The target is a DUF3833 family protein, possibly a single domain of it. Its binding site spans several strands and neighboring loops, where aromatic and other nonpolar side chains lie alongside a polar patch.

Target sequence: MSGLKSALFGLSVGLFSSVGAATAADFTFEDYFVGKTVAEGHFAAINGVSRKFTVDLTGKWDGHVLTLREDFRFEDGTRDRKTWRFIKTGPTTYSGTREDVVGNALVRLSGDTARFNYLVYLSPETQSNKVRFYDKMVLKPDGTVLNTAWVTKFGFPVAKTTVSFHKAGHAAKVKAQKHLGIAK

The starting design is a helical, 90-residue minibinder: DDDFDDDDDDDFGFSKKDFKNLTKKLFKLLFGGYSDLFDDFDMDDEMIEHTYQELEDAGLLPLVEKVLGPKKFAKFEANMRKFLKKRALQ

In silico complex, binder last:
């Protein structure tokens, strides 16, 4: 697998998870992502790569740590699995780790929005080949979460990822697929 | 001929807007054209800090100087050092 393709699988939805009930201004990971969540996403890179994918997410909360498994399925049939661990470090903060993330990602919540960034190895074989993700998640009134992420290399934006999350079986899944422009 | 807009006074006008414009210029030079995929790319303070550090660690600051010229590069570096110093106090 080429390093860029591996990076796309490992990087495009290495996101996070929480909050079960859609309330204005209240977004926490443990409330949204406990249980089953489904996402649809689109990755677009400067080299012309444009790929759609889905994610099945399984979240477990033990009162302190959210363990969030992400099962990726890409349009070309490729699959991947990543698991975030988010340790709640304060009322509005988490420290997150994932298999391909360098160190820890500090997550900061503000109202309906979560922001964090993290450095990711594009390949386990090449320690110097890293990109940084800048994630912004917004909990919307209809109970969906819209995540946009800029992927940078040495400060240059090299890709953009847009992902829409919804709880399994939620009618907003249909809305996210059709009306929010997630397909691009 | 590629003057940055200097209406931000944080350190003699090398602002977040100026840094964004620099990023667009470098993008055009390195990749042969600007993609509208990145029209809404917006840098915050944390992105700027990481970008500077990563450029320095990768030895790419000479490229930035080539793009800006020595005078504007000196303003860029002065602003970044002040900016990083401000972040370290938080």
């Amino acid at each position: 697998m080429s390093g860029l393709k591996s990076a796309l699988f490992g990087l495009s939805v290495g996101l996070f998870s929480s909050v079960g009930a859609a309330t204005a201004a209240d977004f926490t990971f443990e409330d949204y992502f406990v249980g089953k969540t489904v996402a649809e996403g689109h990755f677009a890179a400067i080299n012309g790569v444009s790929r759609k994918f889905t994610v099945d997410l399984t979240g477990k909360w033990d009162g302190h740590v959210l363990t969030l498994r992400e099962d990726f399925r890409f349009e070309d049939g490729t699959r991947d699995r990543k698991t975030w661990r988010f340790i709640k470090t304060g009322p509005t903060t988490y420290s997150g780790t994932r298999e391909d993330v360098v160190g820890n990602a500090l997550v900061r919540l503000s109202g309906d929005t979560a922001r964090f960034n993290y450095l990711v190895y594009l390949s386990p074989e090449t320690q110097s080949n890293k990109v940084r993700f800048y994630d912004k998640m917004v909990l919307k009134p209809d109970g969906t979460v819209l995540n946009t992420a800029w992927v940078t290399k040495f400060g240059f934006p090299v890709a953009k990822t847009t992902v829409s999350f919804h709880k399994a079986g939620h009618a907003a899944k249909v809305k996210a697929q059709k009306h929010l422009g997630i397909a691009k | 001929d590629d003057d940055f807009d200097d209406d931000d006074d944080d350190d003699f006008g090398f602002s977040k807007k100026d840094f964004k414009n620099l990023t667009k210029k470098l993008f055009k030079l390195l990749f042969g054209g600007y993609s509208d995929l990145f029209d809404d790319f917006d840098m915050d303070d944390e992105m700027i800090e990481h970008t500077y550090q990563e450029l320095e660690d990768a030895g790419l600051l000479p490229l930035v100087e080539k793009v800006l010229g020595p005078k504007k590069f000196a303003k860029f570096e002065a602003n970044m050092r002040k900016f990083l110093k401000k972040r370290a106090l938080q």

All structures and outcomes here come from computational predictions evaluated at the interface, not from measurements. Each step mutates the incumbent, the best binder so far, and its mutations carry forward only if it takes that place. Residues belong to the binder unless marked as the target's.

What do Leu26→Asn in helix 1 and Phe41→Ser in a loop do?

Result: The modelled interaction gets weaker, and the starting design stays. Leu26 rests against target Phe156, and Phe41 against target Trp150 and Pro157. With small polar replacements, the binder cannot be placed reliably, plausibly because it loses this nonpolar packing.

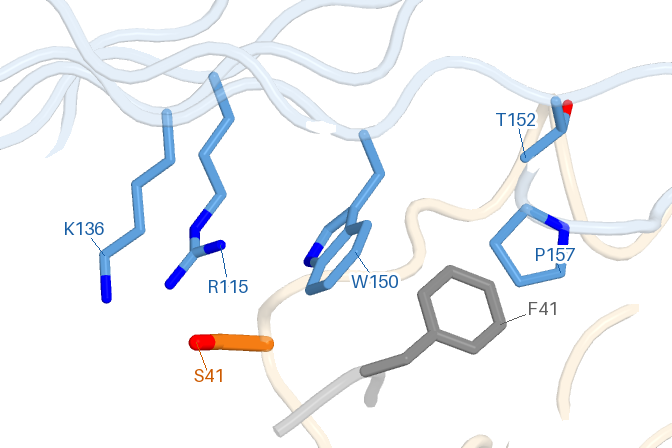
Phe41→Ser, overlaid on the earlier pose, with the old side chain gray, the new one orange and target residues, including Trp150 and Pro157, blue. Dashes in these pictures mark polar contacts in a single prediction; the text goes by what most predictions agree on, which may be fewer bonds.

How do Thr23→Met in helix 1 and Glu56→Lys in helix 3 fare?

Result: The pair outperforms the start by a wide margin in silico and becomes the incumbent. Thr23 touches target Phe156 and Pro157, whereas Met23 lies against target Gly155 and Phe156. Position 56 has no consistent contact either way, so methionine's flexible, nonpolar chain is the likelier cause, though it is not tested alone.

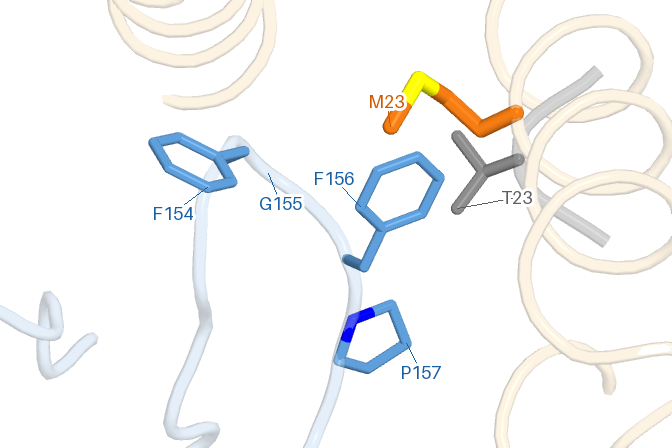
Thr23→Met beside target Gly155, Phe156 and Pro157.

What follows from Leu26→Tyr and Phe27→Asp, both in helix 1?

Result: This variant is predicted to bind far more weakly. Tyr26 still meets target Phe156, but Asp27 gives up the old ring's contacts with target Ile46 and Phe156, and the binder shifts. A carboxylate probably suits these greasy neighbors poorly.

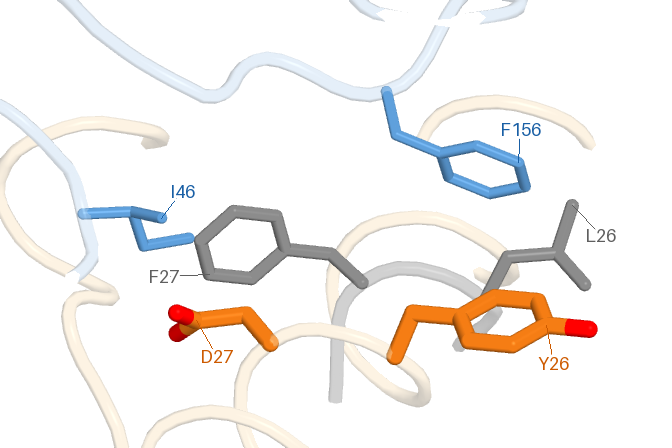
Leu26→Tyr and Phe27→Asp near target Ile46 and Phe156, with the old binder overlaid on the new pose.

What happens with Met47→Ser and Glu54→Asp in helix 3?

Result: The step is computed to be unfavorable. Ser47 retains contact with target Tyr134. Asp54 hydrogen-bonds to the backbone of target Gly155 but lacks glutamate's salt bridge to target Arg132, perhaps because it is shorter. New salt bridges elsewhere do not rescue the design.

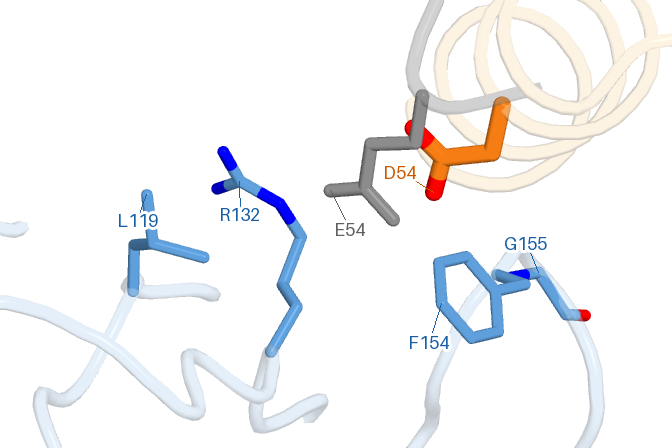
Glu54→Asp among target Arg132, Phe154 and Gly155.

Do Asp40→Glu in helix 2 and Glu46→Asp in helix 3 change anything?

Result: Predicted binding is about the same, so the incumbent stays. Glu40 remains against target Trp150 and adds a salt bridge to target Lys160, while Asp46 loses the hydrogen bond to target Asn117. Gain and loss may cancel.

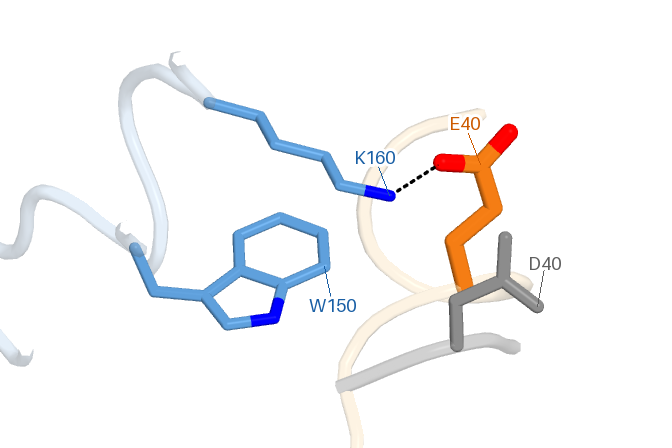
Asp40→Glu with target Trp150 and Lys160.

What about Phe27→Ile in helix 1 with Leu60→Ile in helix 4?

Result: The modelled interaction gets much weaker. Position 27 trades target Ile46 and Phe156 for Pro157, and position 60 moves from target Phe154 to Phe156. Both remain hydrophobic, which suggests that shape matters too.

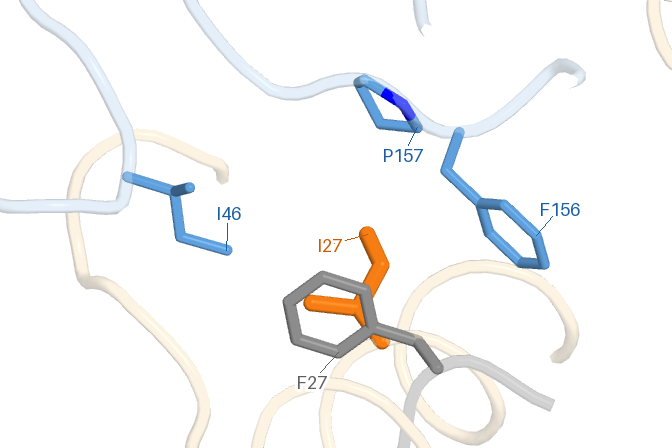
Phe27→Ile near target Ile46, Phe156 and Pro157.

How does the design respond to Phe41→Asn in a loop and Glu54→Arg in helix 3?

Result: It greatly underperforms in silico. No trustworthy pose emerges, so only the old contacts offer clues. The mutations remove a ring lying against target Trp150, Thr152 and Pro157, and reverse the charge that pairs with target Arg132. Either could be costly.

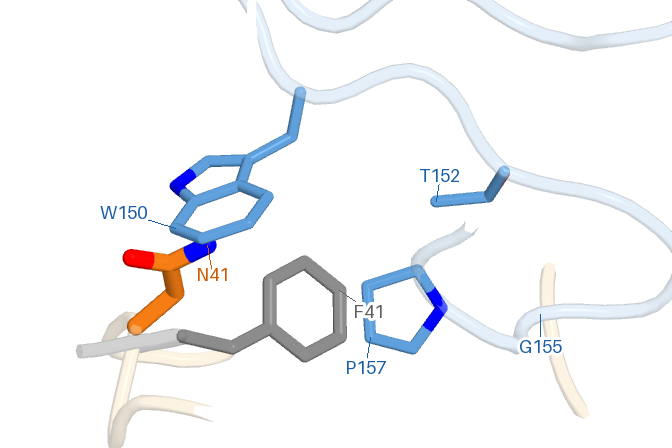
Phe41→Asn, overlaid on the earlier pose, near target Trp150, Thr152 and Pro157.

What comes of Gly33→Val in a loop and Asp36→Pro in helix 2?

Result: The variant is predicted to bind more tightly and takes over as incumbent. Neither position steadily touches the target before or after, so contacts do not explain the gain. Both replacements restrict backbone motion and might help hold the binder in shape.

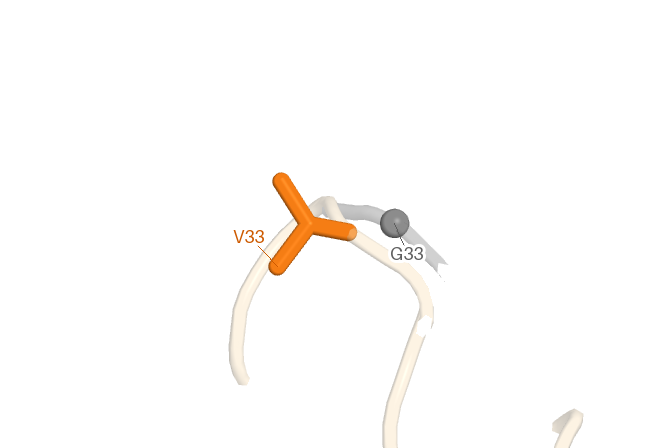
Gly33→Val, with no target residue near enough to draw.

Where do Glu46→Leu and Met47→Ile in helix 3 lead?

Result: The modelled interaction weakens. Glu46 pairs with target Arg108 and hydrogen-bonds to target Asn117, whereas leucine can form neither bond and only grazes the asparagine. Ile47 still meets target Tyr134, so the lost polar contacts are a plausible cause.

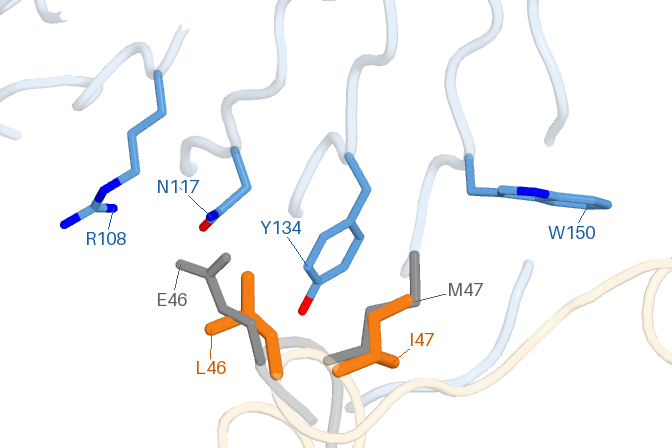
Glu46→Leu and Met47→Ile with target Arg108, Asn117 and Tyr134.

What is the effect of Met23→Arg in helix 1 and Met47→Gly in helix 3?

Result: The combination is computed to be strongly unfavorable. Arg23 keeps target Phe156 but loses Gly155, and Gly47 hardly reaches target Tyr134. Leu37 also sheds packing. Beyond these losses, glycine may destabilize the helix.

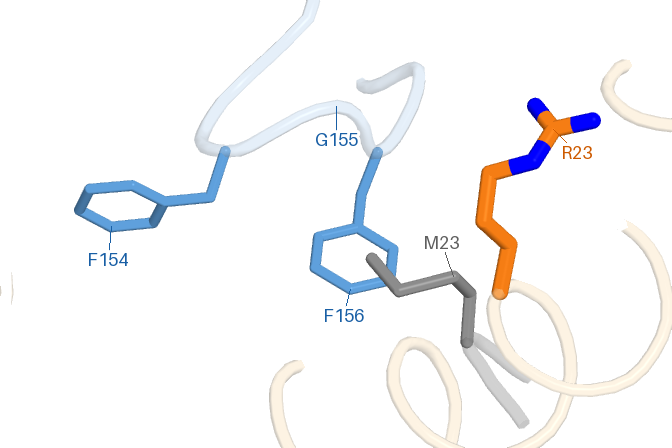
Met23→Arg beside target Phe154, Gly155 and Phe156.

How do Met43→Tyr in a loop and His50→Asn in helix 3 perform?

Result: The modelled interaction gets stronger, giving a new incumbent. Where Met43 has no lasting contact, Tyr43 hydrogen-bonds to the backbone of target Gly155. Asn50 preserves histidine's hydrogen bond to target Asn117 and contact with target Arg132, and replaces packing against target Tyr134 with a hydrogen bond. Either new bond may contribute.

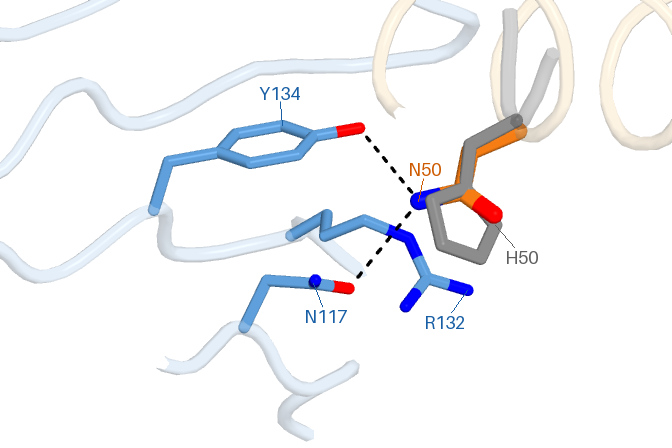
His50→Asn among target Asn117, Arg132 and Tyr134.

What do Phe31→Tyr in helix 1 and Glu54→Leu in helix 3 bring?

Result: Binding is predicted to be weaker. Tyr31 gains a contact with target Phe156, and Leu54 settles against target Phe154. However, the salt bridge to target Arg132 disappears and Leu60 leaves target Phe154, losses that seem to outweigh the new packing.

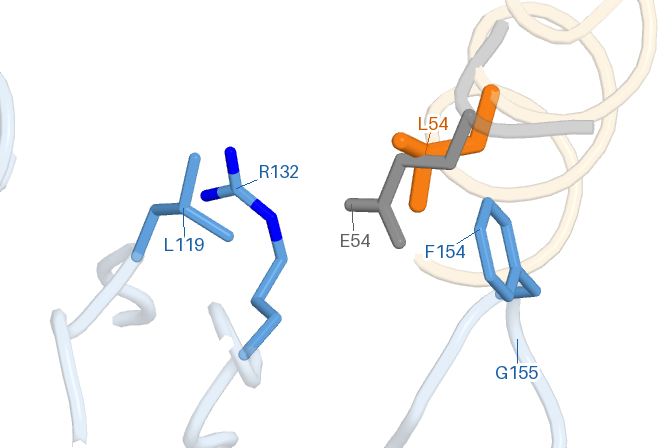
Glu54→Leu near target Arg132 and Phe154.

What if helix 3 carries Asn50→Gln and Ala58→Leu?

Result: The design underperforms the incumbent in silico. Gln50 touches target Arg132 and Tyr134 but loses asparagine's hydrogen bonds, perhaps because its extra length misplaces the amide. Leu58, like alanine, meets target Phe154 and may crowd out Leu60, which loses that contact.

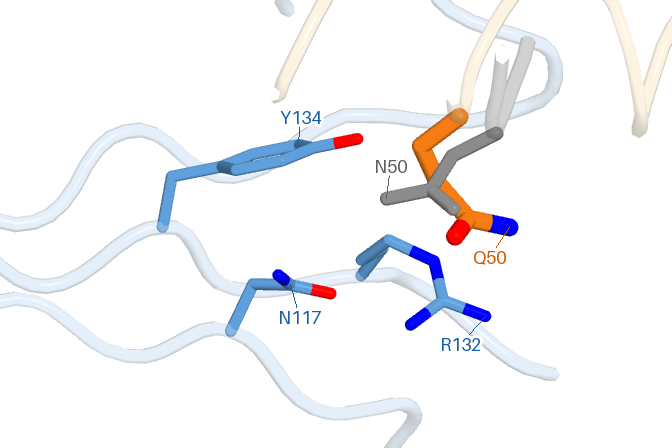
Asn50→Gln with target Asn117, Arg132 and Tyr134.

How do Leu30→Val in helix 1 and Phe41→Met in a loop compare with the incumbent?

Result: The modelled interaction is essentially unchanged, and neither mutation is kept. Val30 loses leucine's contact with target Phe156, while Met41 covers target Trp150, Thr152 and Pro157 as phenylalanine does. Nonpolar bulk, even without a ring, appears sufficient at position 41.

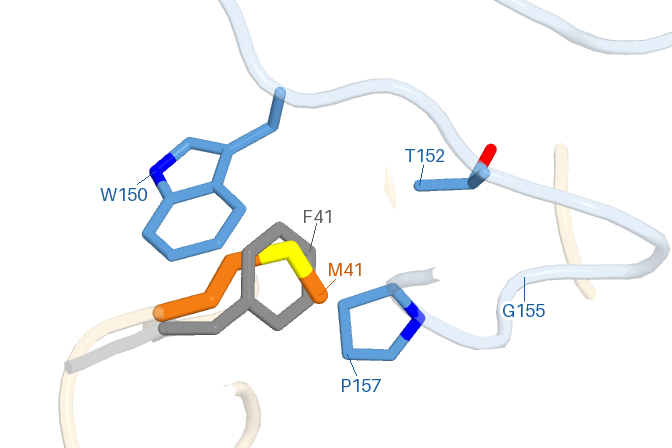
Phe41→Met against target Trp150, Thr152 and Pro157.

What happens when Met23→Lys in helix 1 joins Tyr34→Glu in a loop?

Result: The binder is predicted to bind much more weakly. Like arginine earlier, Lys23 retains target Phe156 but loses Gly155, hinting that positive charge fits poorly here. Position 34 has no consistent target contact in either form, though its mutation could affect the binder's fold.

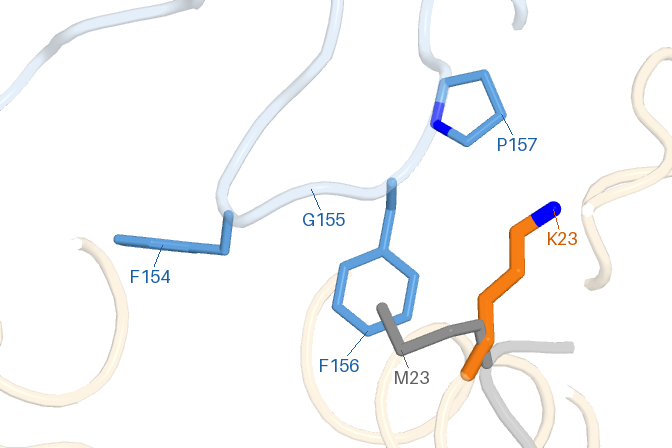
Met23→Lys beside target Gly155 and Phe156.

What do Asn50→Leu and Glu54→Tyr do in helix 3?

Result: Together they are computed to be highly unfavorable. Leu50 rests on target Tyr134, and Tyr54 on target Arg132, Phe154 and Gly155, but the old hydrogen bonds and salt bridge vanish, and Ala58 leaves target Phe154. Packing seems a poor substitute for matched polar groups here.

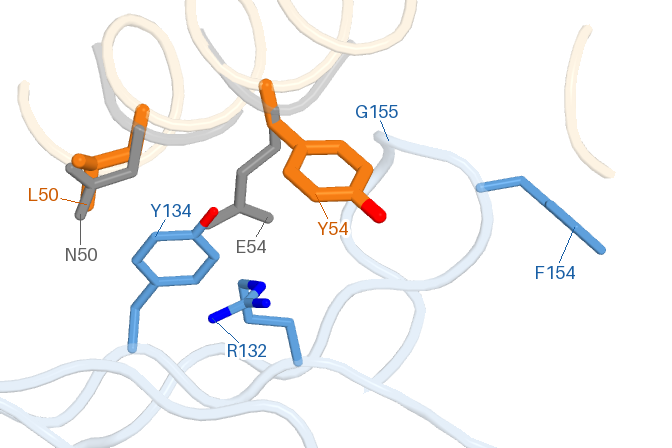
Asn50→Leu and Glu54→Tyr near target Arg132, Tyr134 and Phe154, with the old binder overlaid on the new pose.

The best design carries Thr23→Met, Gly33→Val, Asp36→Pro, Met43→Tyr, His50→Asn and Glu56→Lys. It far outperforms the start in silico, with a confidently predicted interface.

Final sequence: DDDFDDDDDDDFGFSKKDFKNLMKKLFKLLFGVYSPLFDDFDYDDEMIENTYQELKDAGLLPLVEKVLGPKKFAKFEANMRKFLKKRALQ

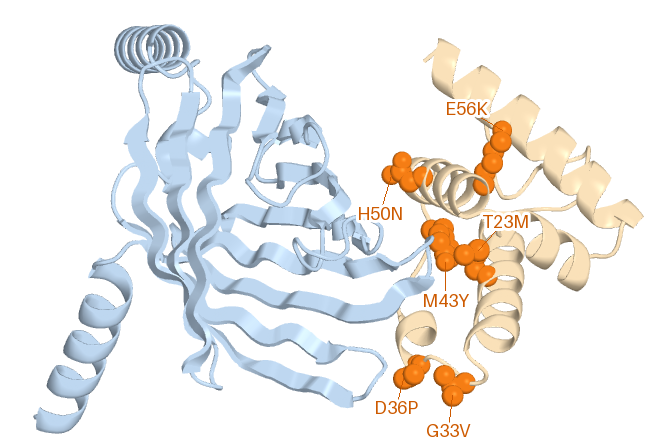
The final complex, with the target pale blue, the binder pale orange and side chains that differ from the start as orange spheres.

The predictions favor well-fitted nonpolar side chains around the target's stretch from Phe154 to Pro157. Met23, Leu26 and Phe27 gather at target Phe156, Ala58 and Leu60 meet target Phe154, and Leu37 with phenylalanine or methionine at 41 covers target Trp150 and Pro157. Met47 rests on target Tyr134.

They also favor polar partners of suitable length: Glu46 for target Asn117, Asn50 for target Asn117 and Tyr134, Glu54 for target Arg132, and Tyr43 for the backbone of target Gly155. Val33 and Pro36 may help indirectly.

Because mutations come in pairs, preferences at single positions remain inferences. With that caution, the predictions argue against positive charge at 23, aspartate or isoleucine at 27, small polar residues at 41, and replacing Met47, Asn50 or Glu54.